# Fitting a minibinder to a HEAT repeat protein

A tryptophan sits at one end of this binding site, with other aromatic rings beside it and a stretch of arginines and lysines beyond. The target is a HEAT repeat-containing protein from Micrococcaceae, possibly just one domain of it, and the binder is a helical design of 68 residues. All structures and outcomes here come from a structural model, so they are plausible predictions that no experiment has checked.

Target sequence: MESAVRRYGADEVVDWAAGLLAGADPDDAGPDDAGLDGAGKNGVRDIRLLGGSPGWHAYWFRVWGARALLYVWDTTAAPAVVAGLSDDHWRVREMCAKVCRLRDLPEAADELVKLMADGTERVRIAAAKAIGDTCEADAAGPLLAGEFGSLREAAAAAQALDRMEQRLDRRLR

Starting binder: SEEKEKEEIEEALDFLQDLLEFYLEENPGNKEAKELLSKIKSIRDNGSSIEDAKKLIYEVAKFIEKVF

Predicted starting complex, target first:
Amino acid sequence: MESAVRRYGADEVVDWAAGLLAGADPDDAGPDDAGLDGAGKNGVRDIRLLGGSPGWHAYWFRVWGARALLYVWDTTAAPAVVAGLSDDHWRVREMCAKVCRLRDLPEAADELVKLMADGTERVRIAAAKAIGDTCEADAAGPLLAGEFGSLREAAAAAQALDRMEQRLDRRLR
Amino acid sequence: SEEKEKEEIEEALDFLQDLLEFYLEENPGNKEAKELLSKIKSIRDNGSSIEDAKKLIYEVAKFIEKVF
Repeated sequence: MESAVRRYGADEVVDWAAGLLAGADPDDAGPDDAGLDGAGKNGVRDIRLLGGSPGWHAYWFRVWGARALLYVWDTTAAPAVVAGLSDDHWRVREMCAKVCRLRDLPEAADELVKLMADGTERVRIAAAKAIGDTCEADAAGPLLAGEFGSLREAAAAAQALDRMEQRLDRRLR
Repeated sequence: SEEKEKEEIEEALDFLQDLLEFYLEENPGNKEAKELLSKIKSIRDNGSSIEDAKKLIYEVAKFIEKVF
């Protein structure tokens, strides 16, 4: 990621990442992919190998676009991130929840609360963490419910409540 | 802190799991990738020490560098 920022500038990398997240064709979109996933050029080569099978591989482009927004950011990407919380593929929803957590997007609160009922454990965990770090007390309900699909999810919810109480200086339990 | 370190480990495992699954979609017969993925899933299901998780992260990272 940082090497692409050095070559192209942060604004151009953000536009490219938000475009990928929104479904743009990576071959049309822009900068050198070498810094996007921290794995260097190997990620770019694999995407190109998959490019001949549209549909089932297209969601990886959206995943990598959202993941890039963990490393570079401008608020112009926020609409794409919030839209990605309802993406058809669970990996996109999870990654967008992680971006919401890091970038503190208050407009995402209602969608993050919905994600606490998501069918995928990793999505529910990412949503719980994002709620804990960024949301107001009125979003705490799903964390307080106490019925979680796994031990990992229960632990994430408990930690999210701890962080939320500390951040808001307020008891929620 | 220990809790921050555990969280960084979970984020690394999420990323490496996604890369292994991405790789296996194009290389479904790769036994090493399947074994590493199984180890990650086992740690996630059963828990692990911080040291064991770091050792696995290192092992998976070496595989990723080799094949990517």

That tryptophan is the target's W60. The binder's first helix lies across it and continues toward the target's R91, K98, R101, R122 and R152. Each mutant carries one or two replacements in the binder and is compared with the reference, the best design so far.

1. What does E7Y/Q17Y do to the first helix? Binder E7 forms a salt bridge with target R101, while Q17 only grazes target R122. Result: predicted binding is reduced. The model cannot place this mutant reliably, so its contacts are unknown. Tyrosine lacks the charge to pair with R101, which may account for part of the loss.

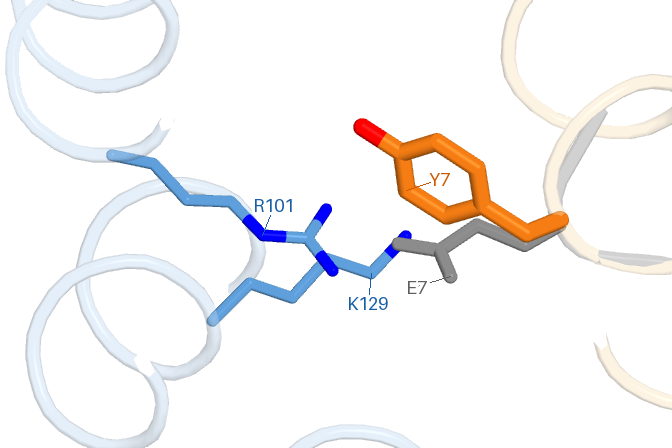
E7Y overlaid on the earlier pose near R101 and K129, with the old side chain gray, the new one orange and target residues blue. In every panel, a dashed line is a polar contact in that particular model; a bond that most other predictions lack is treated as absent in the text.

2. How does E7L/L19M compare? It replaces the same partner of target R101, along with a first-helix leucine that rests against target W64. Result: this mutant also has reduced predicted binding. Again no dependable pose emerges. The missing acid at position 7 is a shared suspect, though L19M could contribute.

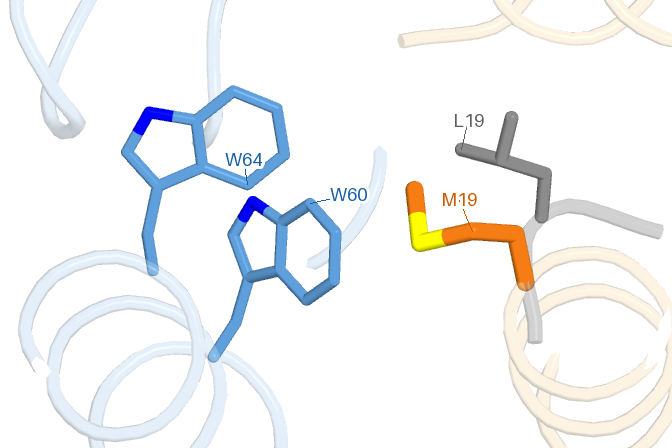
L19M with target W60 and W64.

3. What happens with F22W/F68M? Binder F22, late in the first helix, lies against target L50 and W60. The terminal F68 makes a backbone hydrogen bond with target R45. Result: predicted binding is essentially unchanged, and the reference stays. W22 reaches target S53, W56, W60 and W64, while M68 finds no lasting partner. A gain and a loss may cancel, or neither may matter much.

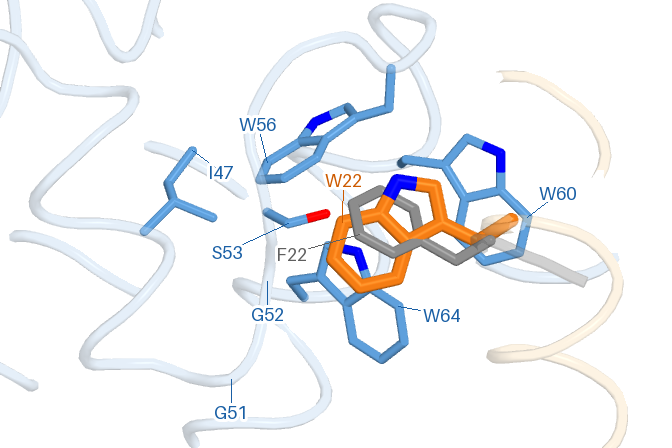
F22W among target S53, W56, W60 and W64.

4. What about the smaller side chains of E10D/F22M? Binder E10, in the first helix, pairs with target R152, and F22 contacts target L50 and W60. Result: predicted binding is improved, making this the new reference. D10 bridges both K129 and R152 on the target, and M22 settles against S53, W60 and W64. The shorter acid may sit better between the positive charges, and flexible methionine may fit better around the rings. Their contributions cannot be separated.

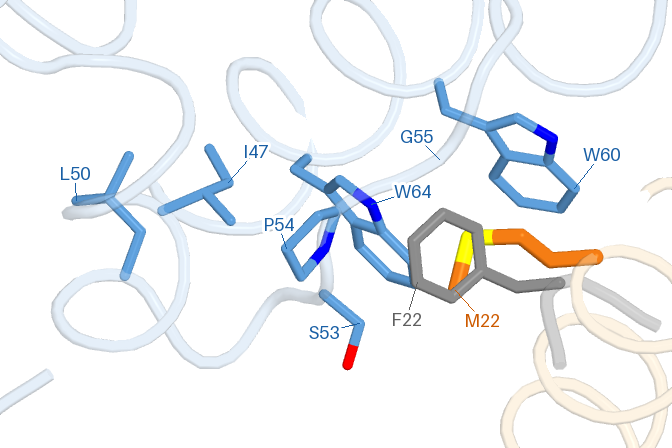
F22M with target S53, W60 and W64.

5. How does E26Y/R44M fare? Binder E26, toward the end of the first helix, touches and hydrogen-bonds to target W56. R44, in the second helix, sits near the like charges of target R122 and R152. Result: the pair reduces predicted binding. Y26 touches W56 and hydrogen-bonds to target H57, while M44 hardly reaches R152. The binder shifts, losing D10's salt bridges and one between its D14 and target R122. Accommodating the tyrosine may pull the helix out of position.

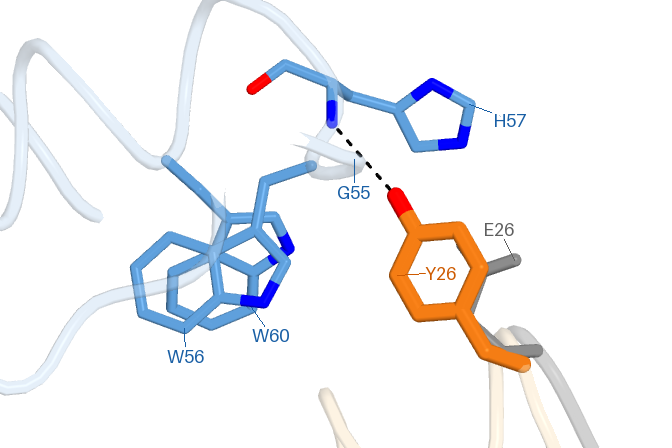
E26Y beside target G55, W56, H57 and W60.

6. What do the aromatic rings of D10Y/M22F bring? Binder D10 pairs with target K129 and R152, and M22 nestles against target S53, W60 and W64. Result: predicted binding is greatly reduced. No trustworthy pose is found. Since the starting design docks with F22, the loss of charge at position 10 is the likelier cause.

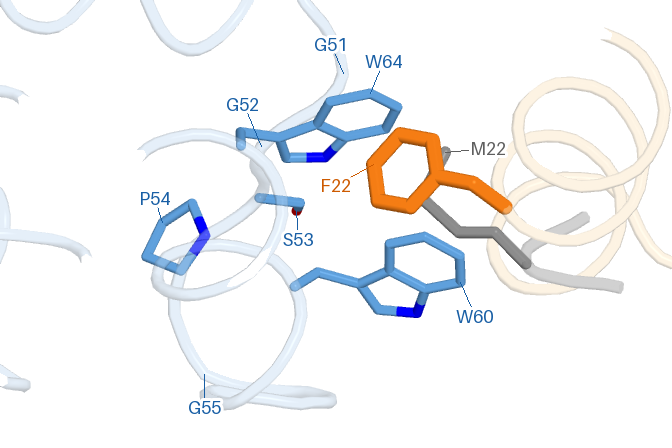
M22F near target S53, P54, W60 and W64.

7. What is the effect of E11D/E21R? In the first helix, E11 forms a salt bridge with target K98, and E21 leans on and pairs with target R91. Result: there is a large reduction in predicted binding. The model leaves the binder's placement uncertain. An arginine facing R91 would turn attraction into repulsion, and the shorter D11 may not reach its partner.

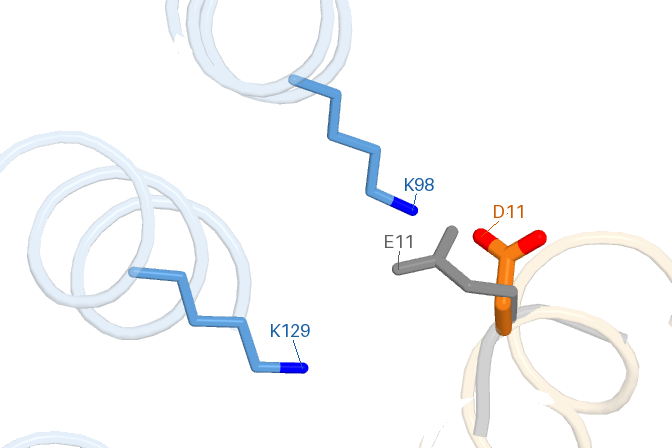
E11D overlaid on the earlier pose, with target K98 and K129.

8. Where does R44Q/G47M lead? Binder R44 lies close to the positive target residues R122 and R152, while G47, in a loop, has no regular target contact. Result: predicted binding is improved, and both replacements carry forward. Q44 rests against R152, and M47 stays clear of the target. Binder D14 gains a salt bridge with R152 and Q17 a hydrogen bond with R122, although D10 lets go of target K129. Relief of repulsion is a plausible reason, but mutant 5 also removed this arginine, so the particular substitute or its companion replacement probably matters too.

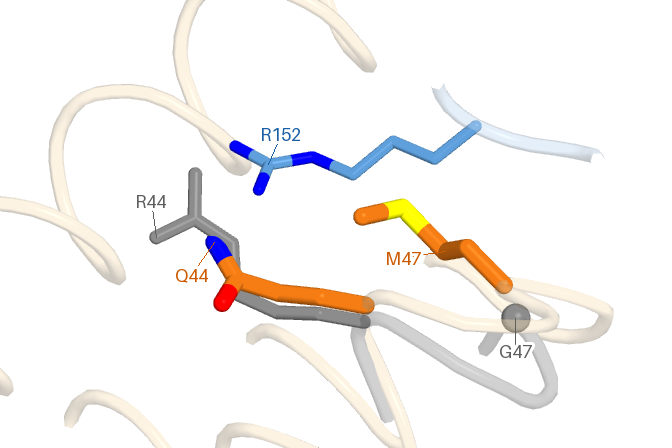
R44Q/G47M with target R152.

9. How does the interface respond to E7S/D14E? Binder E7 now bridges target R101 and K129. D14, mid-helix, pairs with target R122 and R152 despite the nearby negative charge of target E94. Result: predicted binding is reduced. S7 makes no lasting contact. E14 still touches R122 but pairs with target K98 and R152, and binder D10 loses R152. The longer acid seems to rearrange the charge network just as serine removes one of its anchors.

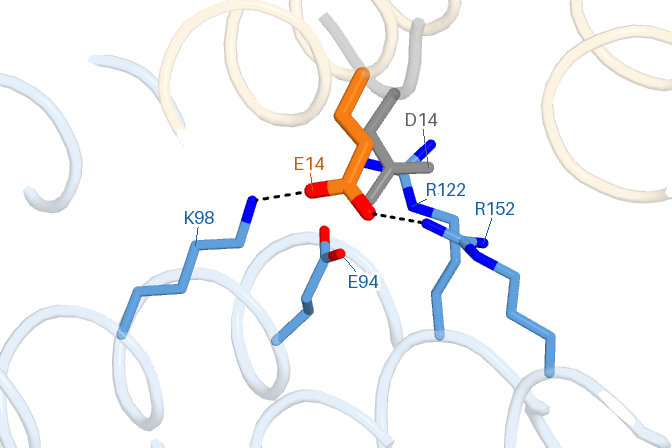
D14E among target E94, K98, R122 and R152.

10. What does Q44I/D45R do in the second helix? Binder Q44 lies against target R152, and D45 has no consistent partner. Result: a large drop leaves predicted binding much reduced. I44 still touches R152, and R45 makes no steady contact. Elsewhere, binder D10, Q17 and E26 lose their links to target R152, R122 and W56, respectively. Reversing a charge near this positive surface may be costly even without direct contact.

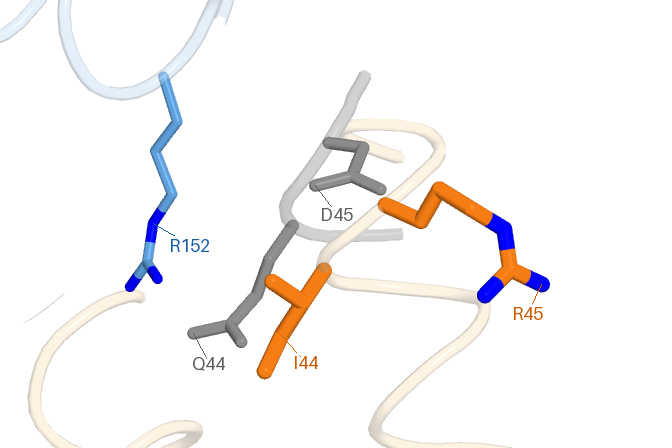
Q44I/D45R with target R152.

11. How do the hydrophobic replacements D18L/D45F behave? Binder D18, in the first helix, touches target W60 and bridges R91 and R122, close to the acidic E94. D45 has no stable contact. Result: predicted binding is sharply reduced. L18 meets target W60 and W64, and F45 reaches R152, but the binder moves. Its E21 picks up R122, while E7 and D10 lose their salt bridges. The new nonpolar contacts apparently cannot make up for the disrupted charge pairs.

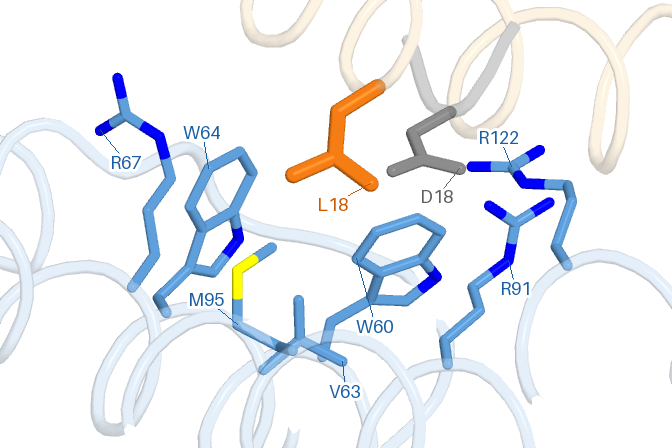
D18L with target W60, W64, R91 and R122.

12. What does E26Q do on its own? It swaps an acid for an amide of similar size where the binder leans on target W56. Result: this replacement improves predicted binding and joins the reference. Q26 keeps the W56 contact, and binder M22 now also touches target G55. The contacts change too little to explain the gain fully, but a neutral group may be easier to shield from water beside a tryptophan.

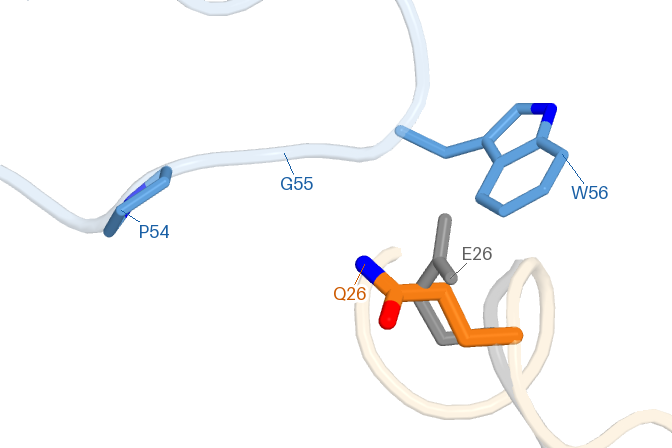
E26Q beside target P54, G55 and W56.

13. What follows from M22F/E25Q? Binder M22 touches target S53, G55, W60 and W64. E25, a turn farther along, lies against target H57 and W60 and hydrogen-bonds to Y59 and W60. Result: predicted binding is strongly reduced. Q25 keeps those contacts, but F22 retains only the tryptophans. The pose shifts, separating binder F15 from W64 and D18 from target R91. The rigid ring may fit this arrangement less well, though the lost charge at 25 could also matter.

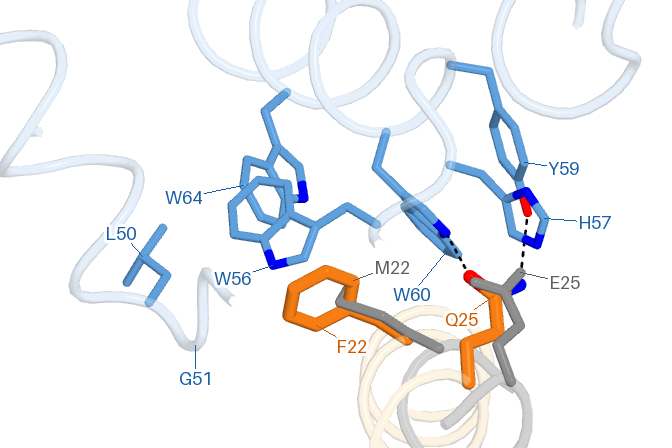
M22F/E25Q with target H57, Y59, W60 and W64.

14. What comes of E7D/D14I? Binder E7 pairs with target R101 and K129, and D14 with target R122 and R152. Result: this combination greatly reduces predicted binding. D7 preserves both salt bridges, whereas I14 only brushes target E94, K98 and R122. Binder D10 also loses R152, and D18 no longer rests against target R91. The contacts point to the missing acid at 14 as the likelier cause.

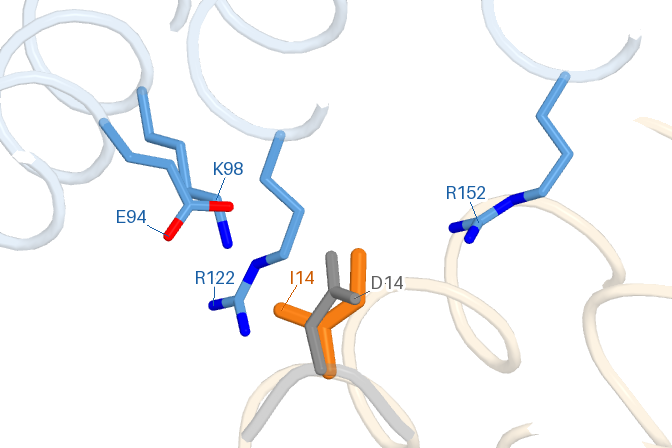
D14I among target E94, K98, R122 and R152.

15. How does D45K fare alone? This second-helix aspartate makes only glancing contact with target L151. Result: predicted binding is reduced. K45 has no steady partner. Binder M22 trades target S53 and G55 for W56, Q26 hydrogen-bonds to the G55 backbone, and D18 loosens against target R91. Direct contacts at 45 do not explain the loss. Every mutant lacking this aspartate does worse, suggesting a longer-range benefit from its negative charge.

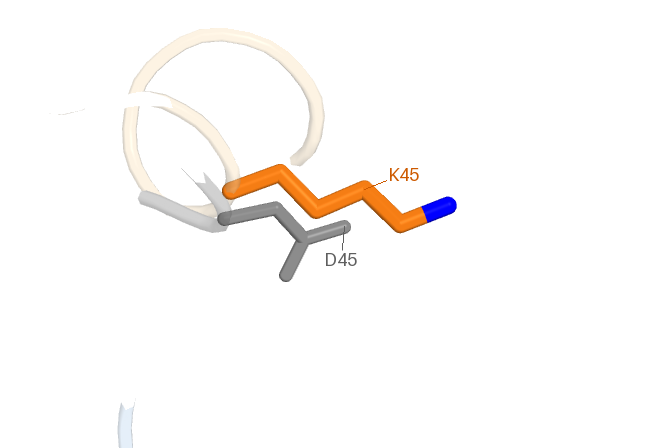
D45K, with no target residue near enough to be drawn.

16. What does F68L change at the binder's tail? The phenylalanine currently rests against target S53. Result: predicted binding is about the same, so F68 stays. L68 makes a backbone hydrogen bond to target R48, while binder D18 and Q44 lie less closely against target R91 and R152. As in mutant 3, the terminal ring appears dispensable.

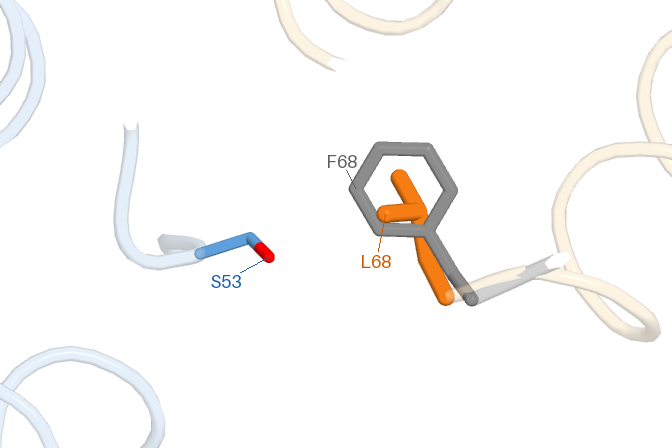
F68L near target S53.

17. How does E11Q/L19A turn out? Binder E11 now forms its salt bridge with target R101, and L19 lies against target W64. Result: predicted binding is reduced by a wide margin. Neither new side chain holds a target contact. Binder M22 gains target W56, but F15 loses W64 and R67, and D18 loses W60. Removing a charge pair and a hydrophobic support together probably loosens the middle of the helix.

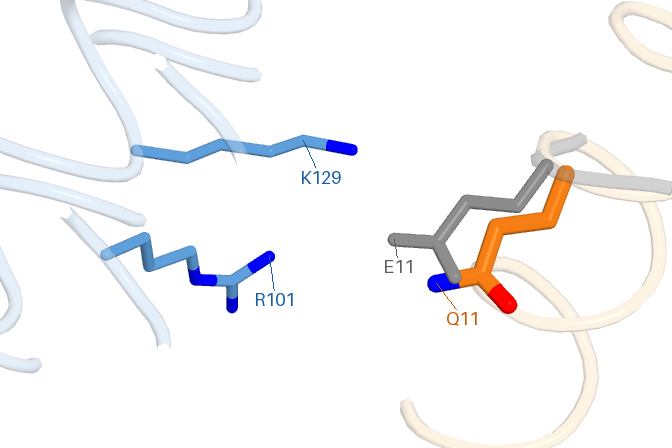
E11Q near target R101 and K129.

The best design overall is mutant 12, which carries E10D/F22M/E26Q/R44Q/G47M. Its predicted binding is greatly improved over the start, and the model is confident of its interface.

Final binder: SEEKEKEEIDEALDFLQDLLEMYLEQNPGNKEAKELLSKIKSIQDNMSSIEDAKKLIYEVAKFIEKVF

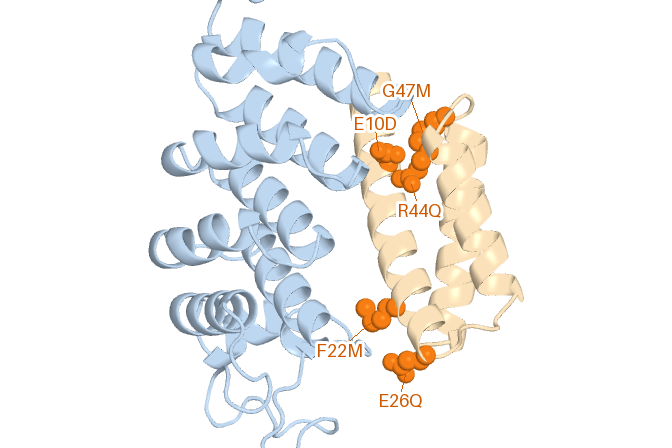
The final complex, with the target pale blue, the binder pale orange and side chains that differ from the start as orange spheres.

## What the predictions favor

Along the target's positive stretch, the predictions favor a helix with an acidic face. Binder E7 pairs with target R101 and K129, D10 with R152, E11 with R101, D14 with R122 and R152, D18 with R91 and R122, and E21 with R91. Mutants that neutralize or reverse one of these charges all do worse, although each carries a second replacement.

At the aromatic end, the favored side chains are hydrophobic: binder F15 and L19 against target W64, and M22 between the tryptophans and the S53–G55 loop. Beyond them, binder E25 hydrogen-bonds to target Y59 and W60, and neutral glutamine is preferred to glutamate at 26, beside target W56.

In the second helix, the best design has a neutral Q44 against target R152 and keeps the acidic D45. The terminal residue tolerates other hydrophobic side chains. The changes to avoid are added positive charge near the target's arginines, bulky or nonpolar residues in place of the paired acids, and probably trimming L19 away from target W64.